The target is a carrier domain-containing protein from Streptomyces.

Target sequence: MKVSTQDQVAEVWRELLELDAVAVDQDFFELGGHSMLAVQVLYRLTEVTGVELALEDFFELGTIEEVAAELDRQRADRPAAELVFEGEL

Starting antibody Fv, with heavy (HC) and light (LC) chains each numbered sequentially: VH: EVQLQESGPSLVKPSQTLSLTCSVTGDSVTSSSWSWIRKFPGNKLEYMGYISRPGRTVYHPSLKSRISITRDTSKNQHYLQLSSVTTEDTATYYCANLVKGYWGEGTLVTVSA VL: DIVLTQSPATLSVTPGDSVSLSCRASQSLYFDLHWYQQKSHESPRLLIKYASILMSGIPSRFSGSGSGTDFTLSINSVETEDFGMYFCQQSYTRPLTFGGGTKLEIK

Computed backbone of the complex, before any changes:
Amino acid sequence: MKVSTQDQVAEVWRELLELDAVAVDQDFFELGGHSMLAVQVLYRLTEVTGVELALEDFFELGTIEEVAAELDRQRADRPAAELVFEGEL
Amino acid sequence: EVQLQESGPSLVKPSQTLSLTCSVTGDSVTSSSWSWIRKFPGNKLEYMGYISRPGRTVYHPSLKSRISITRDTSKNQHYLQLSSVTTEDTATYYCANLVKGYWGEGTLVTVSA
Amino acid sequence: DIVLTQSPATLSVTPGDSVSLSCRASQSLYFDLHWYQQKSHESPRLLIKYASILMSGIPSRFSGSGSGTDFTLSINSVETEDFGMYFCQQSYTRPLTFGGGTKLEIK
């Protein structure tokens, strides 16, 4: 079973913020985040999802669930050739 | 072109609630985050809080007990309410989109008996 | 909260002079420091983002440098329209904070 985008984002949050558990609706900065960690989060999210989210979009979204929804929206908008790249090719 | 315009009373009495409106044209209040900032006499700027694209609010901790930021999508406006004001709340209040760099003209609110 | 200390508080110069304004942070911001200009009776205008990135439409006589805790805004050959207040602002973490400002005034 594939891991959901929200689960992927949550794991990145837990790893980089060094937390055992996080609520999907808590603000990244309220959890101890800062802009340097945000850059690292975006790098990791590109690695695990194949979607490159802009830093400005990250700051406007701010939570696991909001970021996951935006990653899903951007993934759905990509050309079919790029979606094959994200597969096992 | 995006434009922001603050409106509301210029004089508020102590213990009352300060209520301001930001009218947005050229963009949607649901497409971005919208902030309130105030400038005190003596040029000190204070970030008050914002309402996010999905509608979640984030407030400065010192104001959390008395601030409310809301929006009305049908009017394309967002609002600031600050309760229990004192003379120390006298300031010029700005609405802004800090990500895109848009600021309103600001409105001076004086808190005085 | 992150405290931003600007110096000098006031800088009196003649048009044509070159000047540097200092902003010092109470902790490392990496490069997450921005510069605003505010002229009398105007809204703040963003000049420099992320320490050194000049915003579109801002004259090239403005530049920014620094990282960590020490940041500088430089104006090469001040023009009469440059007089006013200059603020630094950090967005490294919440709450967002501003410096106390430097007033650039005509000598």
């Amino acid at each position: 079973m594939k891991v959901s985008t929200q689960d992927q984002v949550a794991e990145v949050w837990r790893e980089l913020l060094e937390l055992d558990a996080v609520a999907v609706d808590q603000d990244f900065f309220e959890l101890g985040g800062h802009s340097m960690l945000a850059v690292q989060v975006l790098y990791r999210l590109t690695e695990v999802t194949g979607v490159e989210l802009a830093l400005e979009d990250f700051f406007e979204l701010g939570t696991i669930e909001e970021v996951a929804a935006e990653l899903d929206r951007q993934r759905a908008d990509r050309p079919a050739a790029e979606l094959v790249f994200e597969g096992e090719l | 072109e995006v434009q922001l315009q603050e409106s509301g009373p210029s004089l508020v009495k102590p213990s009352q609630t300060l209520s301001l409106t930001c009218s947005v044209t050229g963009d949607s209040v649901t497409s971005s985050s919208w902030s309130w900032i105030r400038k005190f006499p003596g040029n000190k700027l204070e970030y008050m809080g914002y309402i996010s694209r999905p509608g979640r609010t984030v407030y400065h901790p010192s104001l959390k007990s008395r601030i409310s930021i809301t929006r009305d999508t049908s009017k394309n406006q967002h609002y600031l309410q600050l309760s229990s004001v004192t003379t120390e709340d006298t300031a010029t209040y700005y609405c802004a989109n800090l990500v895109k760099g848009y600021w309103g003209e600001g409105t001076l609110v004086t808190v005085s008996a | 909260d992150i405290v931003l200390t600007q110096s000098p508080a006031t800088l009196s110069v003649t048009p044509g002079d070159s000047v540097s304004l200092s902003c010092r942070a109470s902790q490392s911001l990496y490069f997450d420091l921005h510069w605003y200009q505010q002229k009398s009776h105007e809204s703040p205008r963003l000049l420099i983002k992320y320490a050194s990135i000049l915003m579109s439409g801002i004259p090239s006589r403005f530049s920014g440098s620094g990282s960590g805790t020490d940041f500088t805004l430089s104006i090469n050959s001040v023009e009469t329209e440059d007089f006013g207040m200059y603020f630094c602002q950090q967005s490294y973490t919440r709450p967002l904070t501003f410096g106390g400002g430097t007033k650039l005034e005509i000598k």

All structures and binding effects here are computed predictions, not laboratory measurements.

Q: HC S32 hydrogen-bonds to target E60. What's HC S32->N likely to do to binding?

A: Likely enhance it, so this candidate becomes the template, the basis for further substitutions. The asparagine only grazes target E60, but HC S33 and R53 gain hydrogen bonds to that residue. The benefit may come from repositioning these neighbours.

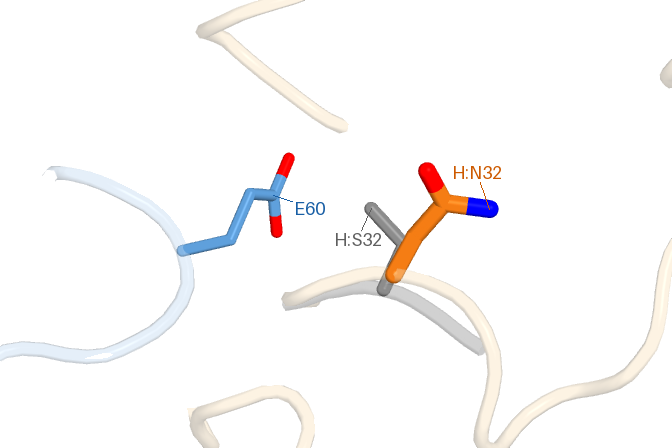
HC S32->N beside target E60, with the old side chain gray, the new one orange and the target blue. The close-ups each come from a single predicted structure, whose polar contacts are dashed; only those that persist from model to model count as bonds in the text.

Q: LC D32 hydrogen-bonds to target S35. Would dropping LC D32->S from the panel mean missing a better binder?

A: No, drop it; predicted binding declines. Serine keeps the bond, and LC R94 gains contacts with target D27 and F59. However, HC S33 and R53 lose backbone bonds to target E60, suggesting an unhelpful shift across the interface.

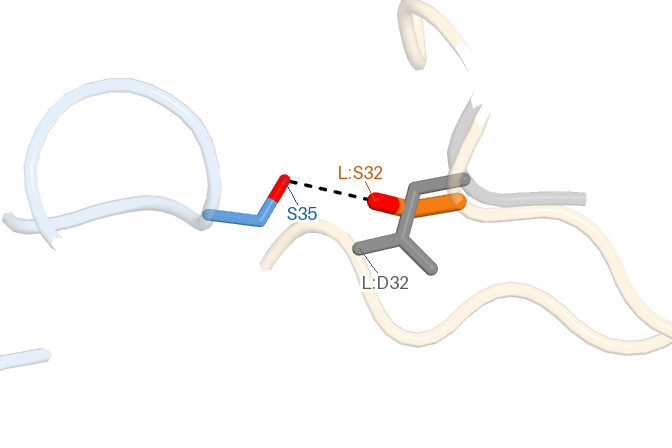
LC D32->S beside target S35.

Q: HC R53 forms salt bridges with target D57 and E70, and its backbone bonds to target E60. Does HC R53->N make the association less stable?

A: Yes, the modelled association weakens, and the template stays. Asparagine retains only packing against target E60, and HC N97 loses its bond there. A short, neutral side chain probably cannot replace arginine among these acids.

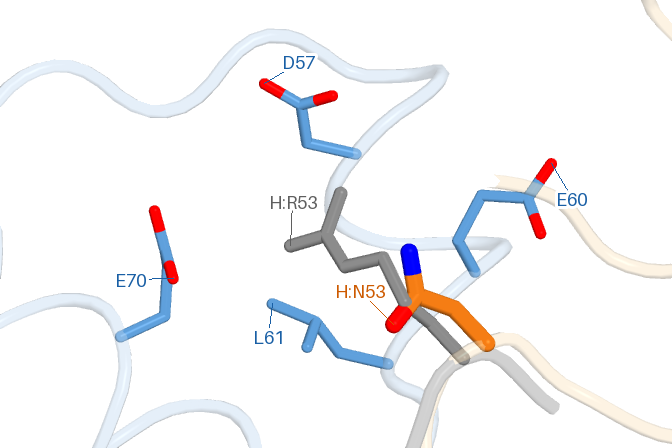
HC R53->N with target D57, E60, L61 and E70.

Q: HC V99 rests against target E56, and LC R94 against target F29. What are HC V99->N and LC R94->K together likely to do to binding?

A: Likely enhance it, and both enter the template. HC N99 adds a hydrogen bond to target E60. LC K94 lies along target F29 and F59, forms a salt bridge with D27 and bonds to the F59 backbone. HC Y50 also gains backbone partners, though HC R53 loses its bridge to target D57. Both new residues plausibly suit this acidic surface, but neither can be credited alone.

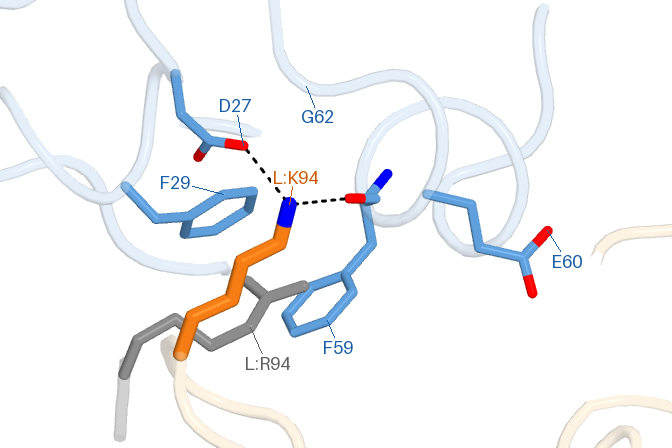
LC R94->K with target D27, F29, F59, E60 and G62.

Q: HC Y50 packs against target E60 and bonds to the backbone of target F59 and E60. Would skipping HC Y50->D mean missing a better binder?

A: No, skip it; predicted binding falls sharply. No reliable bound arrangement emerges. Aspartate probably fails to fill the ring's space while bringing negative charge close to target E60.

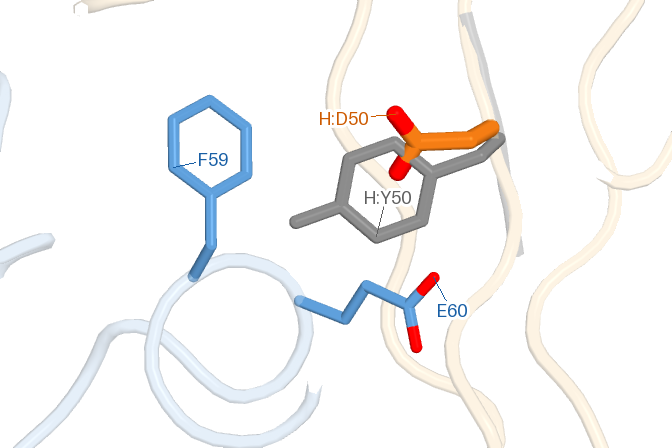
HC Y50->D laid onto the template's pose, with target F59 and E60.

Q: LC D32 still donates or accepts a hydrogen bond at target S35. Does LC D32->T make the association less stable?

A: No, it is predicted to become more stable, and threonine joins the template. It packs against target S35 instead of bonding to it. LC F31 reaches target L55, and HC S52 and N99 gain hydrogen bonds, although a few other contacts lapse. Since serine fared worse here, threonine's extra methyl group may matter more than removing the charge.

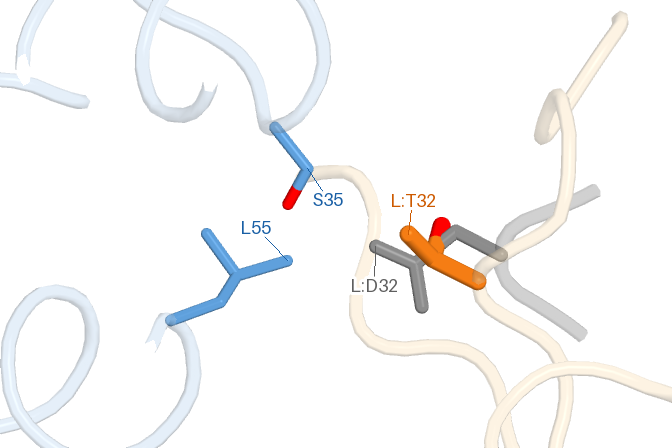
LC D32->T with target S35 and L55.

Q: HC S33 hydrogen-bonds to target E60, while LC F31 nestles against target M36, V39 and L55. What are HC S33->L and LC F31->Y together likely to do to binding?

A: Likely diminish it, so neither is kept. Leucine touches target E60 but cannot bond to it, and tyrosine keeps only target M36. Either the lost bond or a hydroxyl on a greasy patch could be responsible.

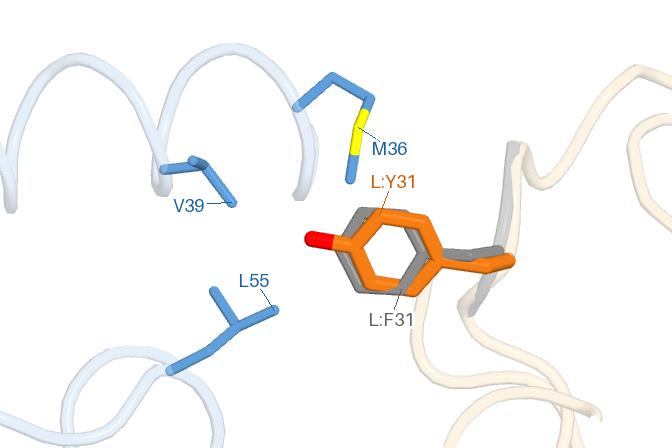
LC F31->Y with target M36, V39 and L55.

Q: LC K94 pairs with target D27 and lies against target F29 and F59. Would leaving out LC K94->W mean missing a better binder?

A: No, leave it out; binding is expected to be far weaker. The complex cannot be modelled with confidence. Tryptophan has no positive charge for target D27 and may be too broad for a space that suits a slender chain.

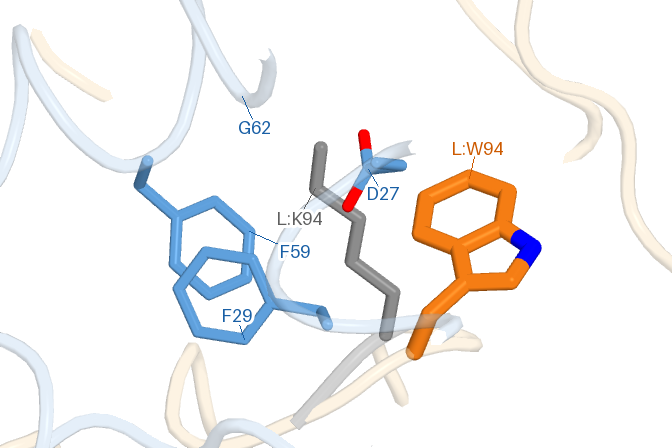
LC K94->W laid onto the template's pose, with target D27, F29, F59 and G62.

Q: LC T93 only brushes target F29, H34 and F59. Does LC T93->L make the association less stable?

A: No, computed stability rises, and leucine is carried into the template. It settles against target H34. Its longer, nonpolar side chain probably covers ring surface that threonine hardly reached.

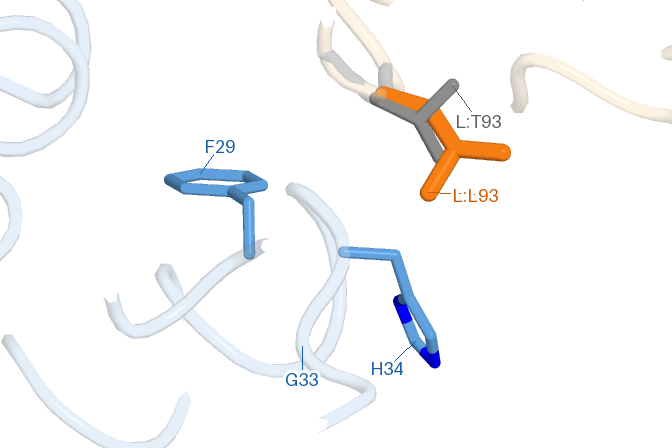
LC T93->L with target F29, G33 and H34.

Q: HC S52 hydrogen-bonds to target E66. What's HC S52->R likely to do to binding?

A: Likely little or nothing, so serine stays. Arginine forms a salt bridge with target E66 and touches L61. Meanwhile HC R53 switches from target E70 to E66, and HC P54 loses its packing there. The gains and losses seem to cancel.

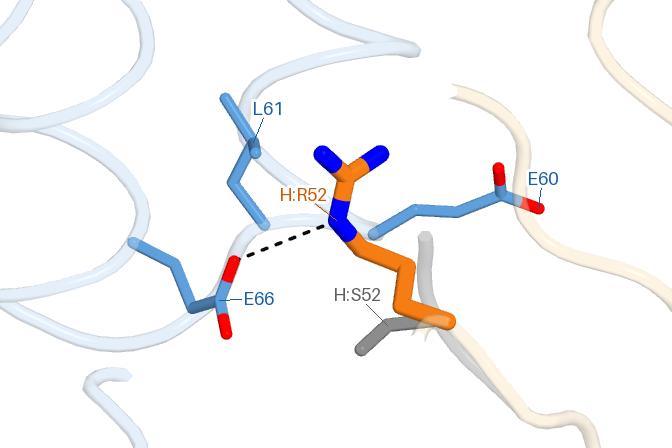
HC S52->R with target E60, L61 and E66.

Q: HC V29 has no lasting contact with the target. Would dropping HC V29->I mean missing a better binder?

A: No, it is predicted to bind about the same, and valine remains. Isoleucine makes no lasting contact either, so this conservative change presumably goes unnoticed at the interface.

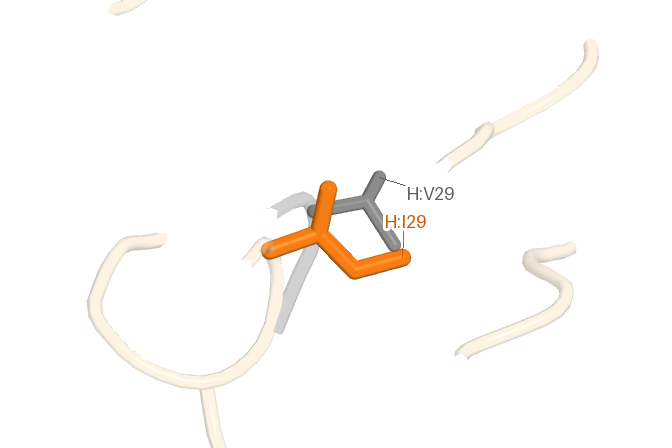
HC V29->I, with no target residue close enough to draw.

Q: HC Y50 now packs against target E60 and bonds to its backbone. Does HC Y50->R make the association less stable?

A: Yes, much less stable in the prediction, so tyrosine stays. Arginine bonds to the backbone of target E60 and L61 and pairs with E66. Yet the ring's packing disappears, and HC R56 loses target D27 and T63. With both aspartate and arginine faring badly, tyrosine's shape probably matters more than charge.

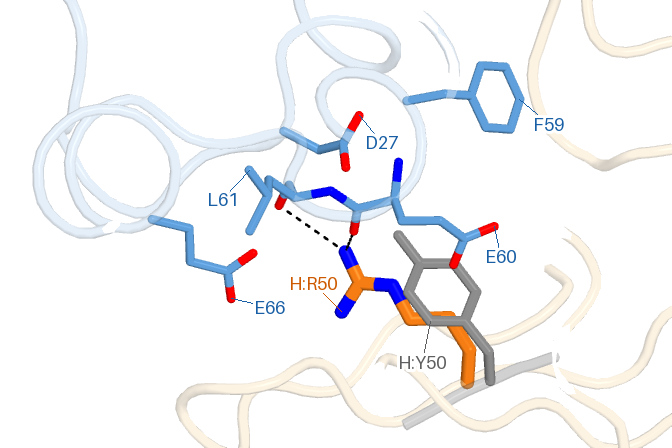
HC Y50->R with target D27, F59, E60, L61 and E66.

Q: LC Y50 touches target L55 and bonds to E56. LC Y92 covers target H34, S35 and M36, bonding to the first two. What are LC Y50->E and LC Y92->V together likely to do to binding?

A: Likely diminish it greatly; neither is adopted. Glutamate puts like charge beside target E56, and valine keeps just a backbone bond to target S35. Repulsion and lost aromatic packing are both plausible causes, and their shares cannot be separated.

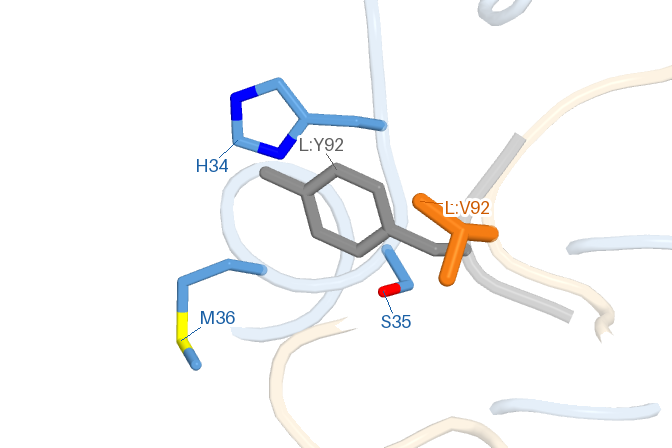
LC Y92->V with target H34, S35 and M36.

Q: LC F31 sits against target M36 and L55. Would omitting LC F31->T mean missing a better binder?

A: No, omit it; modelled binding declines. Threonine makes no steady contact and is probably too short to reach this hydrophobic patch.

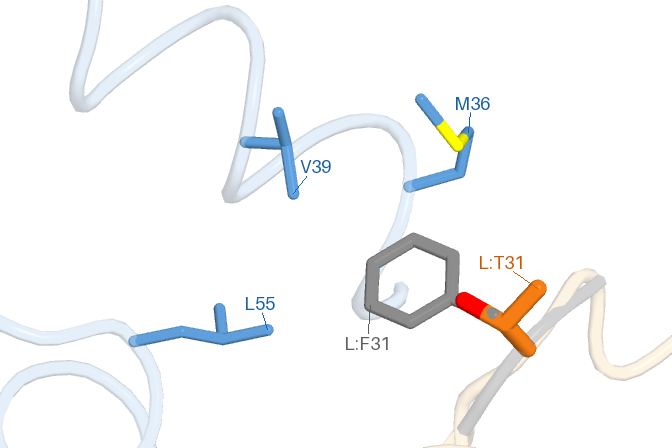
LC F31->T with target M36, V39 and L55.

Q: HC R56 bridges target D27 and E66, bonds to the L61 backbone and touches T63. Does HC R56->H make the association less stable?

A: Yes, predicted stability drops, and arginine is retained. Histidine merely rests against target E66. Shorter and mostly uncharged, it seems unable to span the two acids.

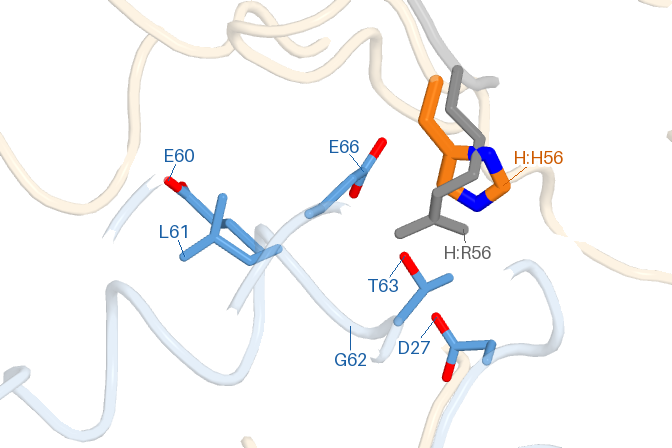
HC R56->H with target D27, E60, L61, G62, T63 and E66.

Q: HC Y50 holds target E60, and LC Y92 holds target H34, S35 and M36. What are HC Y50->W and LC Y92->K together likely to do to binding?

A: Likely diminish it severely, so the template is unchanged. No trustworthy complex is obtained. Tryptophan may crowd its site, and lysine lacks a ring to lay over target H34, but either substitution could dominate.

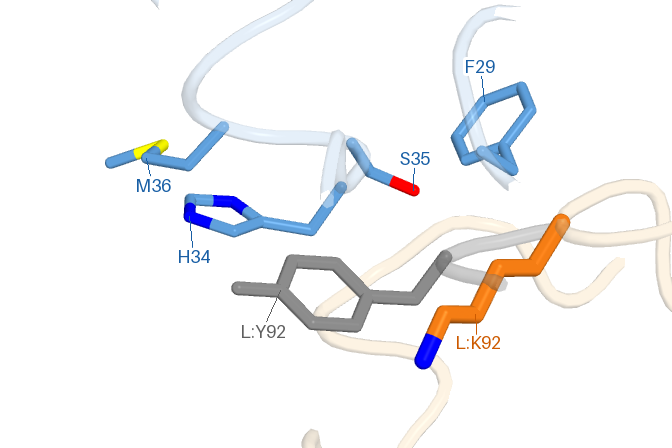
LC Y92->K with target F29, H34, S35 and M36.

Q: LC Y50 leans on target L55 and bonds to both the side chain and backbone of target E56. Would dropping LC Y50->M mean missing a better binder?

A: No, drop it; binding is expected to decline. Methionine keeps target L55 but loses both hydrogen bonds, and LC F31 slips off target L55. This position appears to need a polar tip as well as a hydrophobic body.

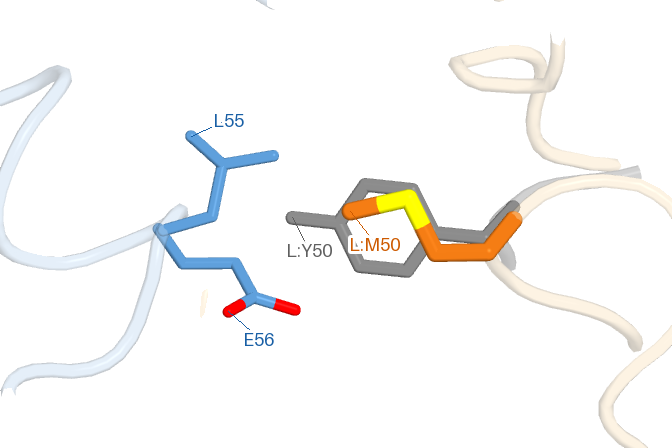
LC Y50->M with target L55 and E56.

The best design overall carries HC S32->N and V99->N with LC D32->T, T93->L and R94->K. It is predicted to bind far better than the start, with a confidently modelled interface.

Final sequence: VH: EVQLQESGPSLVKPSQTLSLTCSVTGDSVTSNSWSWIRKFPGNKLEYMGYISRPGRTVYHPSLKSRISITRDTSKNQHYLQLSSVTTEDTATYYCANLNKGYWGEGTLVTVSA VL: DIVLTQSPATLSVTPGDSVSLSCRASQSLYFTLHWYQQKSHESPRLLIKYASILMSGIPSRFSGSGSGTDFTLSINSVETEDFGMYFCQQSYLKPLTFGGGTKLEIK

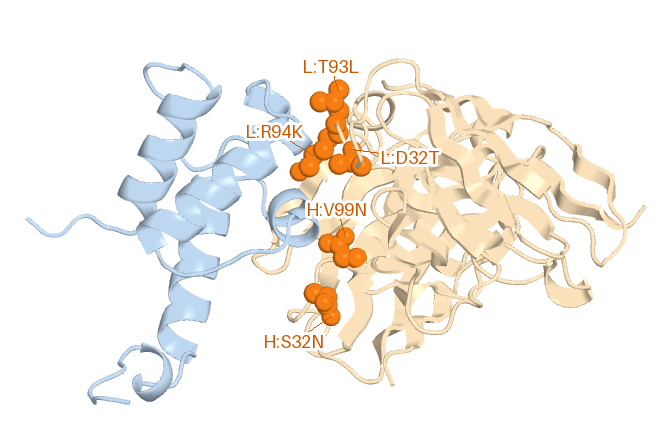
The final complex, with the target pale blue, the binder pale orange and side chains that differ from the start as orange spheres.

For this target's acidic surface, the predictions favor long, positive side chains at particular spots: HC R56 between target D27 and E66, HC R53 toward target E70, and LC K94 beside target D27. Around target E60, they favor tyrosine at HC 50 and small polar residues, with serine at HC 33 and asparagine at HC 32 and 99. The evidence for HC 33 and 99 comes only from paired substitutions.

Along target H34, S35, M36 and L55, the predictions favor close packing by LC F31, T32, Y92 and L93, though LC Y92 was never changed alone. Tyrosine at LC 50 serves both target L55 and E56.

The predictions argue against replacing these aromatic rings, shortening the arginines, putting a bulky ring at LC 94 or placing acids near target E56 and E60. Extra positive charge is no general remedy, since a new salt bridge can come at the expense of a neighbour's contacts.